# Mutating a minibinder against a plant SCP domain-containing protein

The surface this binder covers is made mostly of loops. One stretch offers two histidines, an isoleucine and a glycine-proline pair, while another presents phenylalanine, valine and backbone groups available for hydrogen bonding. The target is an SCP domain-containing protein from flowering plants (Mesangiospermae), and its partner is a helical minibinder of 85 residues.

Target sequence: MKSAVLTFTCMVGLLAHLHVVQAIDTPEKWVKLHNDVRAKVGVGPLRWNRTLENYAKNYAIKRSGDCELIHSHGPYGENIYWGQGEGVTDAAAAMRCWVDEEIDYYDYNANTCIDGKDCLHYTQIIWKNTVQVGCGMAQCTTVANKVFISCNYYPPGNFVGQRPY

Starting binder: MTPVEQNMEILKRPRAILKDGPPDAKEFLRELKEMKANGLITYNMLESLKYLSRKALEEIREKGIDESDPRVRKAIEAAEAVLKI

The two are predicted to dock like this:
Amino acid sequence: MKSAVLTFTCMVGLLAHLHVVQAIDTPEKWVKLHNDVRAKVGVGPLRWNRTLENYAKNYAIKRSGDCELIHSHGPYGENIYWGQGEGVTDAAAAMRCWVDEEIDYYDYNANTCIDGKDCLHYTQIIWKNTVQVGCGMAQCTTVANKVFISCNYYPPGNFVGQRPY
Amino acid sequence: MTPVEQNMEILKRPRAILKDGPPDAKEFLRELKEMKANGLITYNMLESLKYLSRKALEEIREKGIDESDPRVRKAIEAAEAVLKI
């Protein structure tokens, strides 16, 4: 008498047991992805923070009902992302979106985003005075294969007029 | 007071303007512009203030709140000014 949702959950649980190590974005993976980018511009590394992780996880769950890109309006720096489909629902995909799609739009000399494009996800990632990060993900409840990802940063970066480095 | 603490206090201003009557909206905007000029406010905080201002304006229109009320007019003017920052 169980719904297809319960049956699907049981099957996903079995598959997750067989593939858990490869599919999970660990704190170490998130930190490495950030610190590889930071090293390219010569700023010091971030470390993981469980308070930020819990904040990000709880916010992603809160957003999972609509997966709208709305900030939490809290005290932390914040990068948010949604991805739908294979290959775009993990930490690497979020980092490609925040870094690879934005790095060419940050003008270091002018300290500004150019061509009307966002670059502030990238500048938060390389923000020298930010020292901690925590991230979380939730499955969207209304759309298959869609996730919401949040990373939170402390101290926050992206102060208007300040340089990331 | 740290820049983070200052930013959190600023987030309270839109609600306070609507709830507690007319604080000095010109003083709020002067303080906000000063923080921006001195590098004491984040882009995320400005985006948050703009988002809250848009939601407040939408709510006033959707609920038919009396826009001739001086306190409502002051709140509308403050919200519209925030959107221009």
């Amino acid at each position: 008498m169980k719904s297809a949702v319960l049956t699907f959950t049981c099957m996903v649980g079995l598959l997750a047991h067989l593939h858990v190590v490869q599919a999970i974005d660990t704190p170490e993976k998130w930190v490495k992805l950030h610190n590889d980018v930071r090293a390219k511009v010569g700023v010091g590394p971030l470390r993981w923070n469980r308070t930020l992780e819990n904040y990000a996880k709880n916010y992603a769950i809160k957003r999972s009902g609509d997966c709208e890109l709305i900030h939490s309006h809290g005290p932390y720096g914040e990068n948010i992302y949604w991805g739908q489909g294979e290959g775009v629902t993990d930490a690497a995909a979020a980092m490609r979106c925040w870094v690879d799609e934005e790095i060419d739009y940050y003008d270091y000399n002018a300290n500004t985003c150019i061509d009307g494009k966002d670059c502030l996800h990238y500048t938060q990632i390389i923000w020298k005075n930010t020292v901690q990060v925590g991230c979380g993900m939730a499955q969207c409840t209304t759309v298959a294969n869609k996730v919401f990802i949040s990373c939170n940063y402390y101290p926050p970066g992206n102060f208007v007029g300040q340089r990331p480095y | 007071m740290t820049p983070v603490e200052q930013n959190m206090e600023i987030l309270k201003r839109p609600r306070a303007i609507l709830k507690d009557g007319p604080p000095d909206a010109k003083e709020f905007l002067r303080e906000l512009k000063e923080m921006k000029a001195n590098g004491l406010i984040t882009y995320n905080m400005l985006e948050s203030l703009k988002y809250l201002s848009r939601k407040a304006l939408e709510e006033i229109r959707e609920k038919g709140i009396d826009e001739s009320d001086p306190r409502v007019r002051k709140a509308i003017e403050a919200a519209e000014a925030v959107l221009k920052i």

All structures and effects on binding described here are computed, and none has been tested experimentally.

At the outset, the binder's first helix rests on target Gly74, Pro75, Pro156 and Phe159. The loop after its second helix runs along target Asn158 to Gln162, and its third helix reaches target Ile70, His73 and Leu120. Each mutant adds one mutation to the incumbent, the best design so far, and is judged against it. Mutations always refer to the binder.

1. Carrying Ile41→Leu, the mutant is predicted to be a far weaker binder than the incumbent. Loop residue Ile41 forms a backbone-to-backbone hydrogen bond with target Val160, whereas the mutant cannot be placed reliably on the target. Isoleucine branches next to the backbone and favors extended conformations, so it may hold the loop in shape better than leucine does.

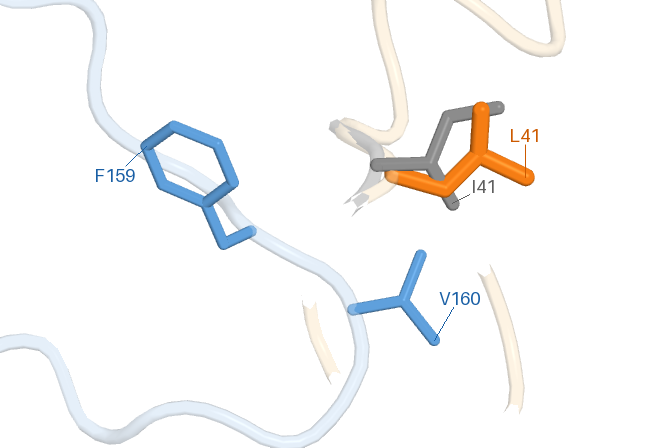
Ile41→Leu beside target Phe159 and Val160, with the old side chain gray, the new one orange and target residues blue. Here and below, any dashes link polar atoms that lie close in one sampled model; the text goes by what most predictions agree on, which may be fewer bonds.

2. Given Met8→Glu, the model expects diminished binding. In the first helix, Met8 lies against target Gly74 and Pro75. Glutamate instead hydrogen-bonds to target Tyr154, while binder Val4 shifts from target Pro156 to Tyr154 and binder Pro3 leaves target Phe159. The new bond apparently fails to repay the disturbed nonpolar packing.

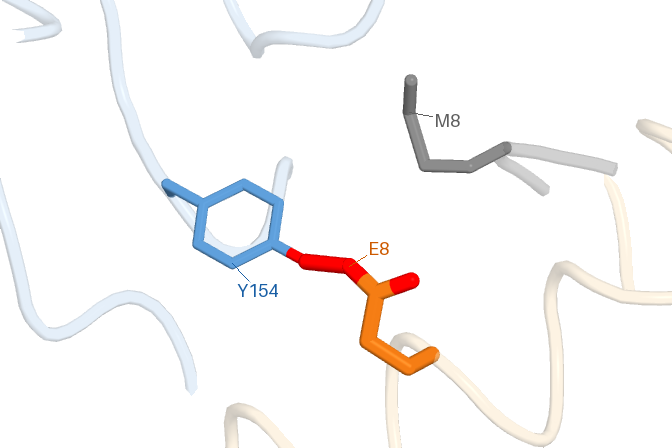
Met8→Glu near target Tyr154, with the old binder superimposed on the new pose.

3. With Met8→His, predicted binding stays about level with the incumbent's, and methionine is retained. Histidine only grazes target Pro75, so methionine's fuller packing seems dispensable. Glutamate's trouble may therefore lie in its charge or in the accompanying shift of the helix's contacts.

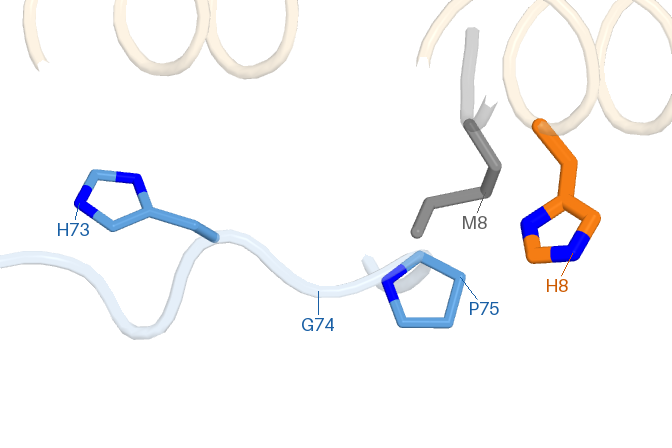
Met8→His beside target His73, Gly74 and Pro75.

4. Following Leu11→Ser, the complex is predicted to be much less stable. Leu11, in the first helix, makes only light contact with target His73, yet the serine mutant has no dependable bound arrangement. A small polar group may remove hydrophobic support that positions the helix.

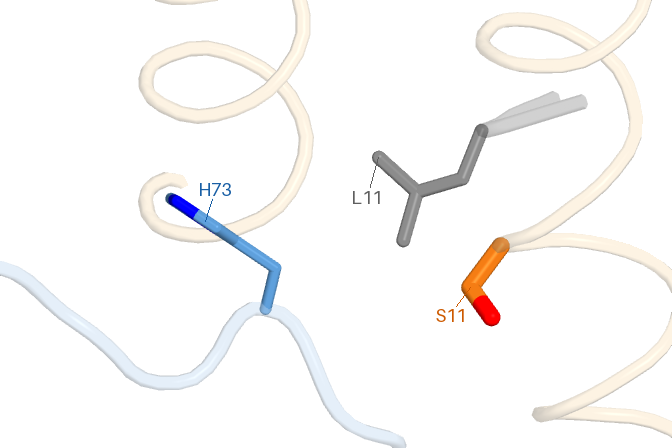
Leu11→Ser near target His73, with the mutant superimposed on the incumbent's pose.

5. Carrying Thr42→Val, the design is expected to bind far more weakly. Loop residue Thr42 sits against target Asn158 and Phe159, and with valine the model finds no convincing placement. The two side chains are nearly the same shape, which suggests that the hydroxyl matters, perhaps by stabilizing the start of the third helix.

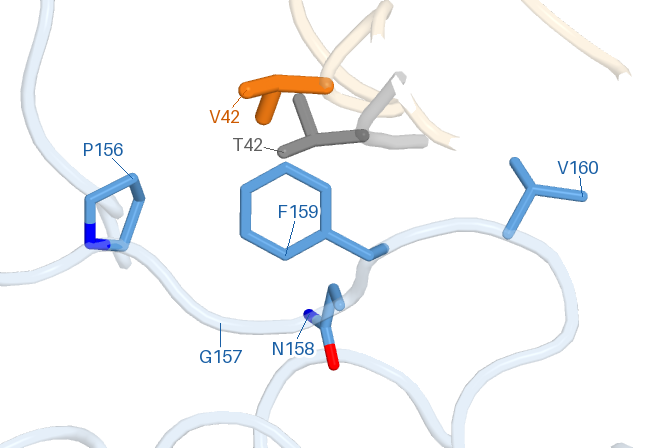
Thr42→Val, overlaid on the incumbent's pose, alongside target Pro156 through Val160.

6. Given Gly39→Val, the model expects sharply diminished binding. The backbone of Gly39 hydrogen-bonds to target Gln162, but the mutant's position on the target is uncertain. Glycine can adopt backbone angles that valine resists, and this loop may need them.

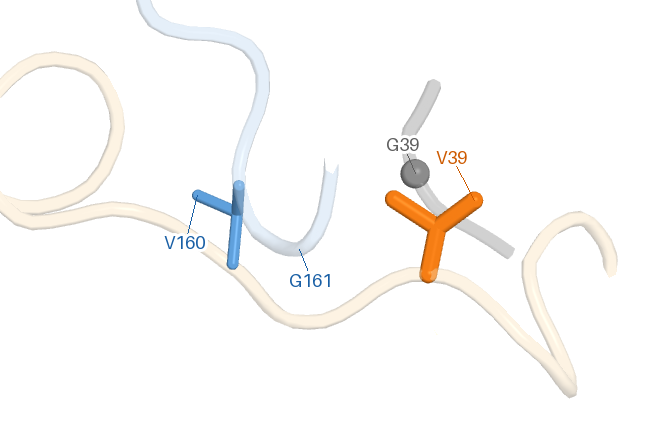
Gly39→Val, overlaid on the incumbent's pose, near target Val160 and Gly161.

7. With Pro23→Gly, predicted binding improves, and the mutant becomes the incumbent. Neither residue at this loop position keeps a contact with the target, so the interface offers no explanation. Replacing a rigid proline might let the binder's helices settle more comfortably.

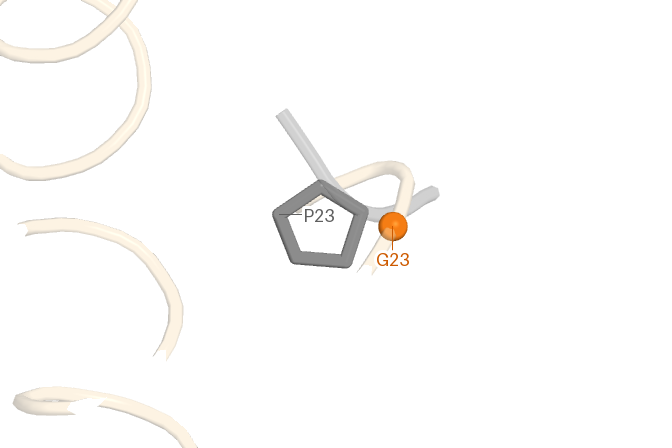
Pro23→Gly, with no target residue near enough to show.

8. Following Asn44→Thr, the modeled complex is more stable, and the mutation joins Gly23 in the incumbent. Near the start of the third helix, Asn44 both touches and hydrogen-bonds to target His71. Threonine keeps the packing without the bond. Its compact, partly nonpolar side chain may suit the histidine ring better, a reminder that a hydrogen bond is not always worth preserving.

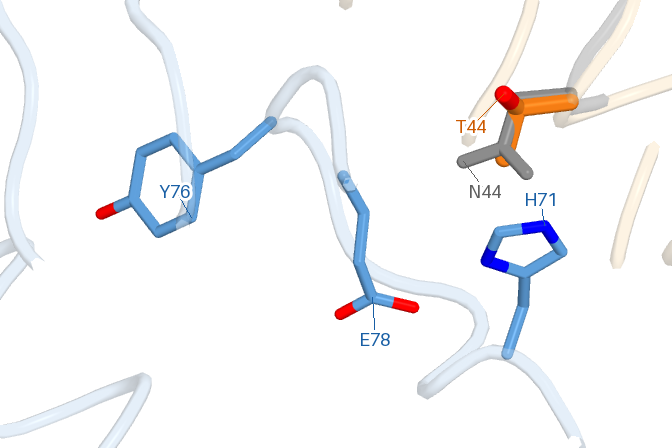
Asn44→Thr with target His71, Tyr76 and Glu78.

9. Carrying Leu46→Trp, the mutant is predicted to be a much weaker binder. Leu46, in the third helix, just brushes target Val160, and tryptophan leaves the model without a trustworthy complex. The large indole ring may crowd the interface or the binder's own core, since light contact need not mean spare room.

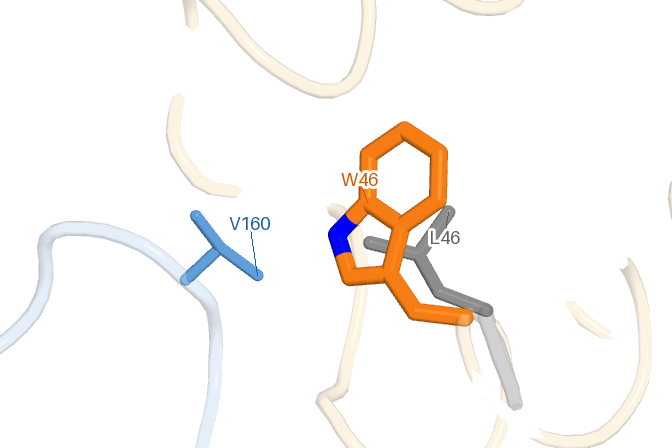
Leu46→Trp next to target Val160.

10. Given Leu11→Glu, the model expects greatly diminished binding. In the current incumbent, Leu11 rests against target His73. Glutamate merely skims target Pro75, and binder Met8 loses contact with target Gly74. Taken with the serine mutant, this suggests that position 11 needs a hydrophobic side chain.

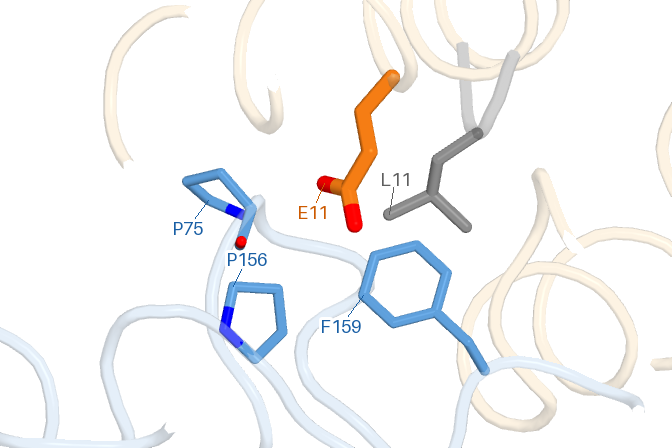
Leu11→Glu with target Pro75, Pro156 and Phe159, the old binder superimposed on the new pose.

11. With Ile65→Leu, predicted binding deteriorates. This loop position has no lasting contact with the target in either form, but binder Val4 loses its packing against target Pro75. The altered branching may act indirectly, through the binder's fold.

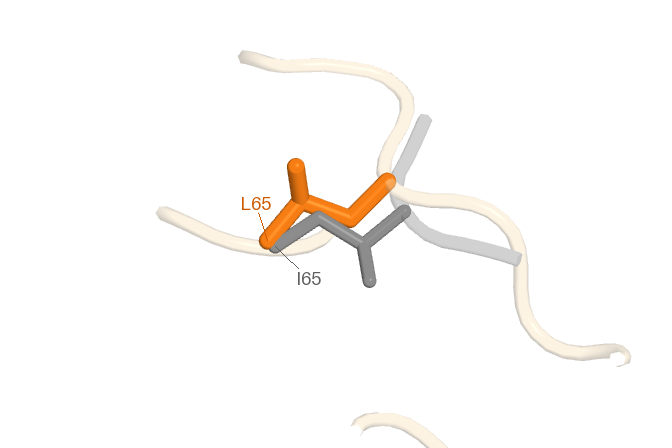
Ile65→Leu, with no target residue within drawing range.

12. Following Ile41→Leu, now in the presence of Gly23 and Thr44, the complex is again predicted to be far less stable. This time the backbone hydrogen bond to target Val160 survives, and binder Val4 gains contact with target Tyr154. Those contacts do not account for the loss, but the repeated result points to a need for isoleucine's particular shape.

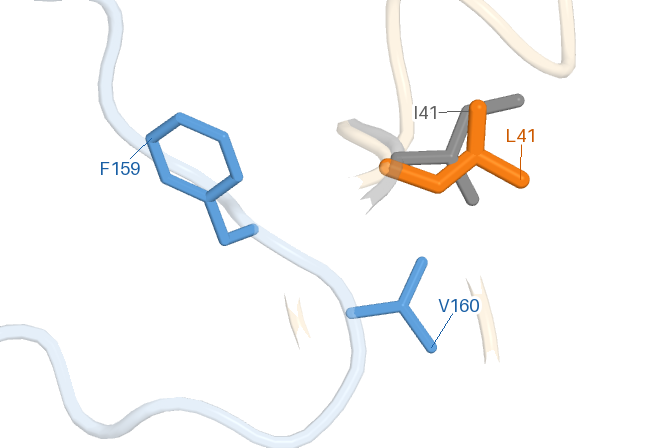
Ile41→Leu in the later design, beside target Phe159 and Val160.

13. Carrying Glu9→Asp, the design is predicted to be a weaker binder than the incumbent. Neither side chain engages the target consistently, so contacts leave the result unexplained. The charge is conserved, but aspartate is a poorer helix former and may unsettle the first helix.

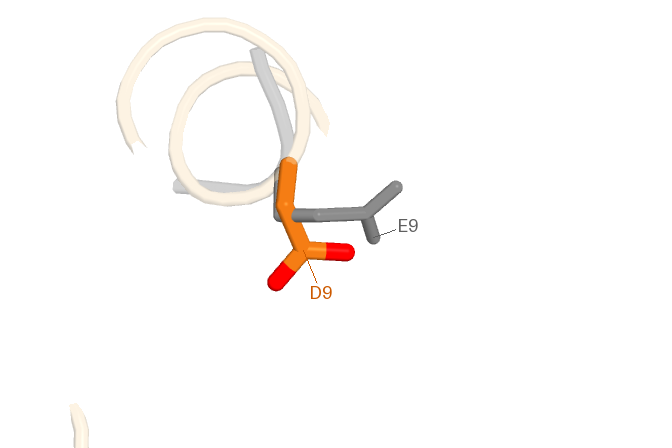
Glu9→Asp, with no target residue close enough to appear.

14. Given Leu40→Phe, the model expects reduced binding. Loop residue Leu40 lightly touches target Phe159, while phenylalanine finds no regular partner on the target. The first helix also changes its footing: binder Val4 trades target Pro75 and Pro156 for Pro155, binder Asn7 replaces Pro3 against target Phe159, and binder Met8 reaches target Tyr154. The bulkier ring may push that helix into a less favorable position.

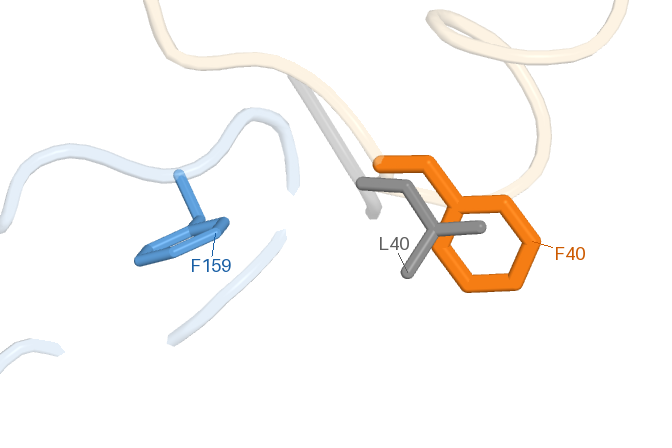
Leu40→Phe near target Phe159.

15. With Pro14→Leu, predicted binding improves greatly, and this mutant takes over as the incumbent. Position 14 makes no sustained target contact before or after, so the gain is presumably indirect. It lies in the first helix, where proline lacks the amide hydrogen used in helical hydrogen bonding. Leucine may steady the helix that presents binder Val4, Met8 and Leu11.

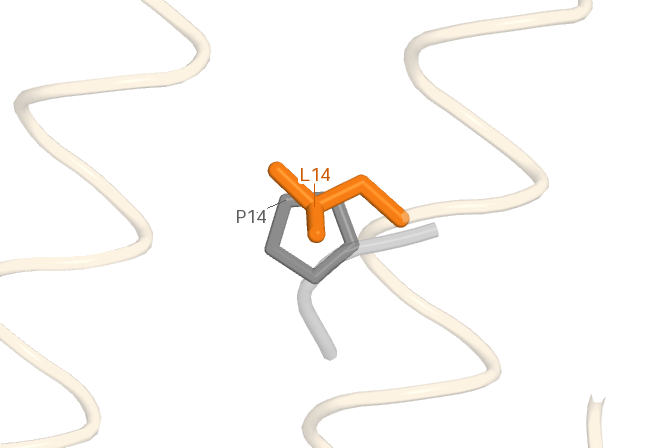
Pro14→Leu, with no target residue near enough to draw.

16. Following Asn7→Ile, the modeled complex is much less stable. Asn7, in the first helix, grazes target Phe159. Isoleucine instead makes glancing contacts with target Gly74, Pro75 and Pro156, and binder Glu47 loses its hydrogen bond to target His71. The branched, nonpolar side chain may disturb how the binder sits without adding firm packing.

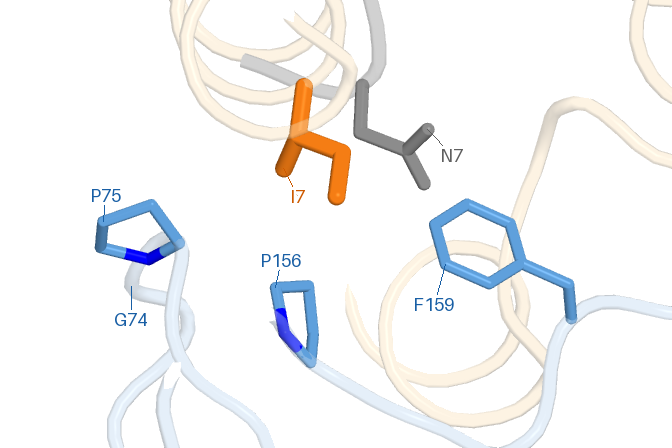
Asn7→Ile among target Gly74, Pro75, Pro156 and Phe159.

17. Carrying Leu52→Ile, the mutant is expected to bind about as well as the incumbent, which stays in place. Both residues make only marginal contact with target His73 from the third helix. Unlike position 41, this site seems to accept either isomer.

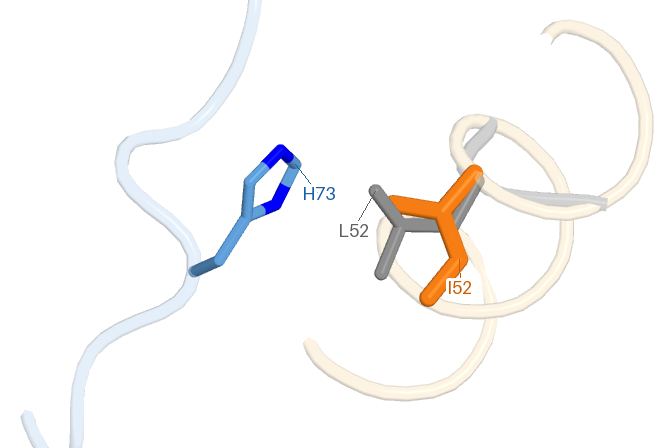
Leu52→Ile beside target His73.

18. Given Pro3→Val, the model expects essentially unaltered binding, and proline is kept. At the start of the first helix, either residue lies against target Phe159. A small nonpolar surface appears sufficient to meet that ring.

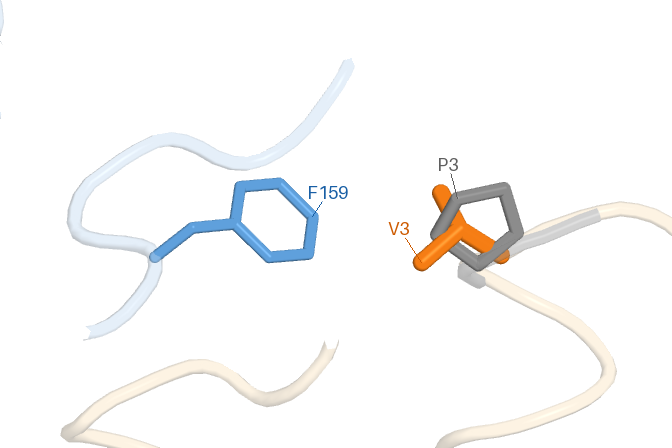
Pro3→Val next to target Phe159.

The best design overall combines Pro14→Leu, Pro23→Gly and Asn44→Thr. It is predicted to bind far better than the starting binder, and its interface is modeled with confidence.

Final binder: MTPVEQNMEILKRLRAILKDGPGDAKEFLRELKEMKANGLITYTMLESLKYLSRKALEEIREKGIDESDPRVRKAIEAAEAVLKI

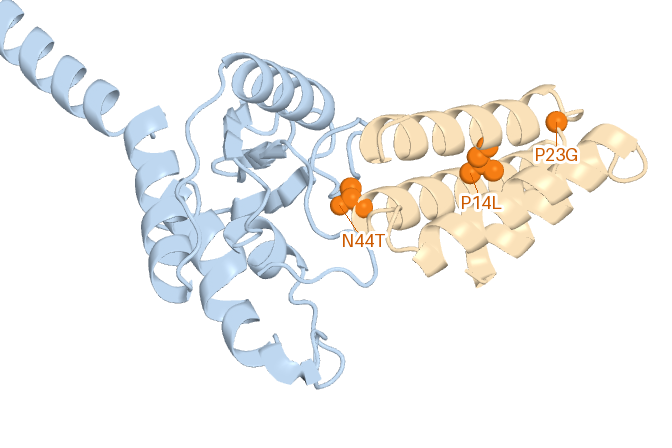
The final complex, with the target pale blue, the binder pale orange and the side chains that differ from the start as orange spheres.

Against this target, the predictions favor a binder loop that matches the backbone around target Asn158 to Gln162. Binder Gly39, Ile41 and Tyr43 use their backbones to hydrogen-bond with target Gln162, Val160 and Asn158, respectively, while binder Thr42 covers target Phe159. The preferred loop has glycine at 39, leucine rather than phenylalanine at 40, isoleucine at 41 and hydroxyl-bearing threonine at 42. Binder Lys36 and Tyr43 also lie against target Val160, and Tyr43 reaches target Leu120, though neither has been varied.

The target's histidines meet a mixture of polar and nonpolar groups. Target His71 takes binder Thr44, favored over asparagine, and a hydrogen bond from binder Glu47. Target His73 takes hydrophobic Leu11, hydrogen-bonding Ser48 and aromatic Tyr51 from the binder. Of these binder positions, only 11 and 44 have been probed. Positions 3, 8 and 52 each tolerate an alternative.

The predictions disfavor serine or glutamate at 11, glutamate at 8, isoleucine at 7, tryptophan at 46 and even conservative swaps in the contact loop. Away from the interface, they prefer to keep Glu9 and Ile65, and they reward leucine at 14 and glycine at 23 in place of proline, probably because these help the binder present its contact surface.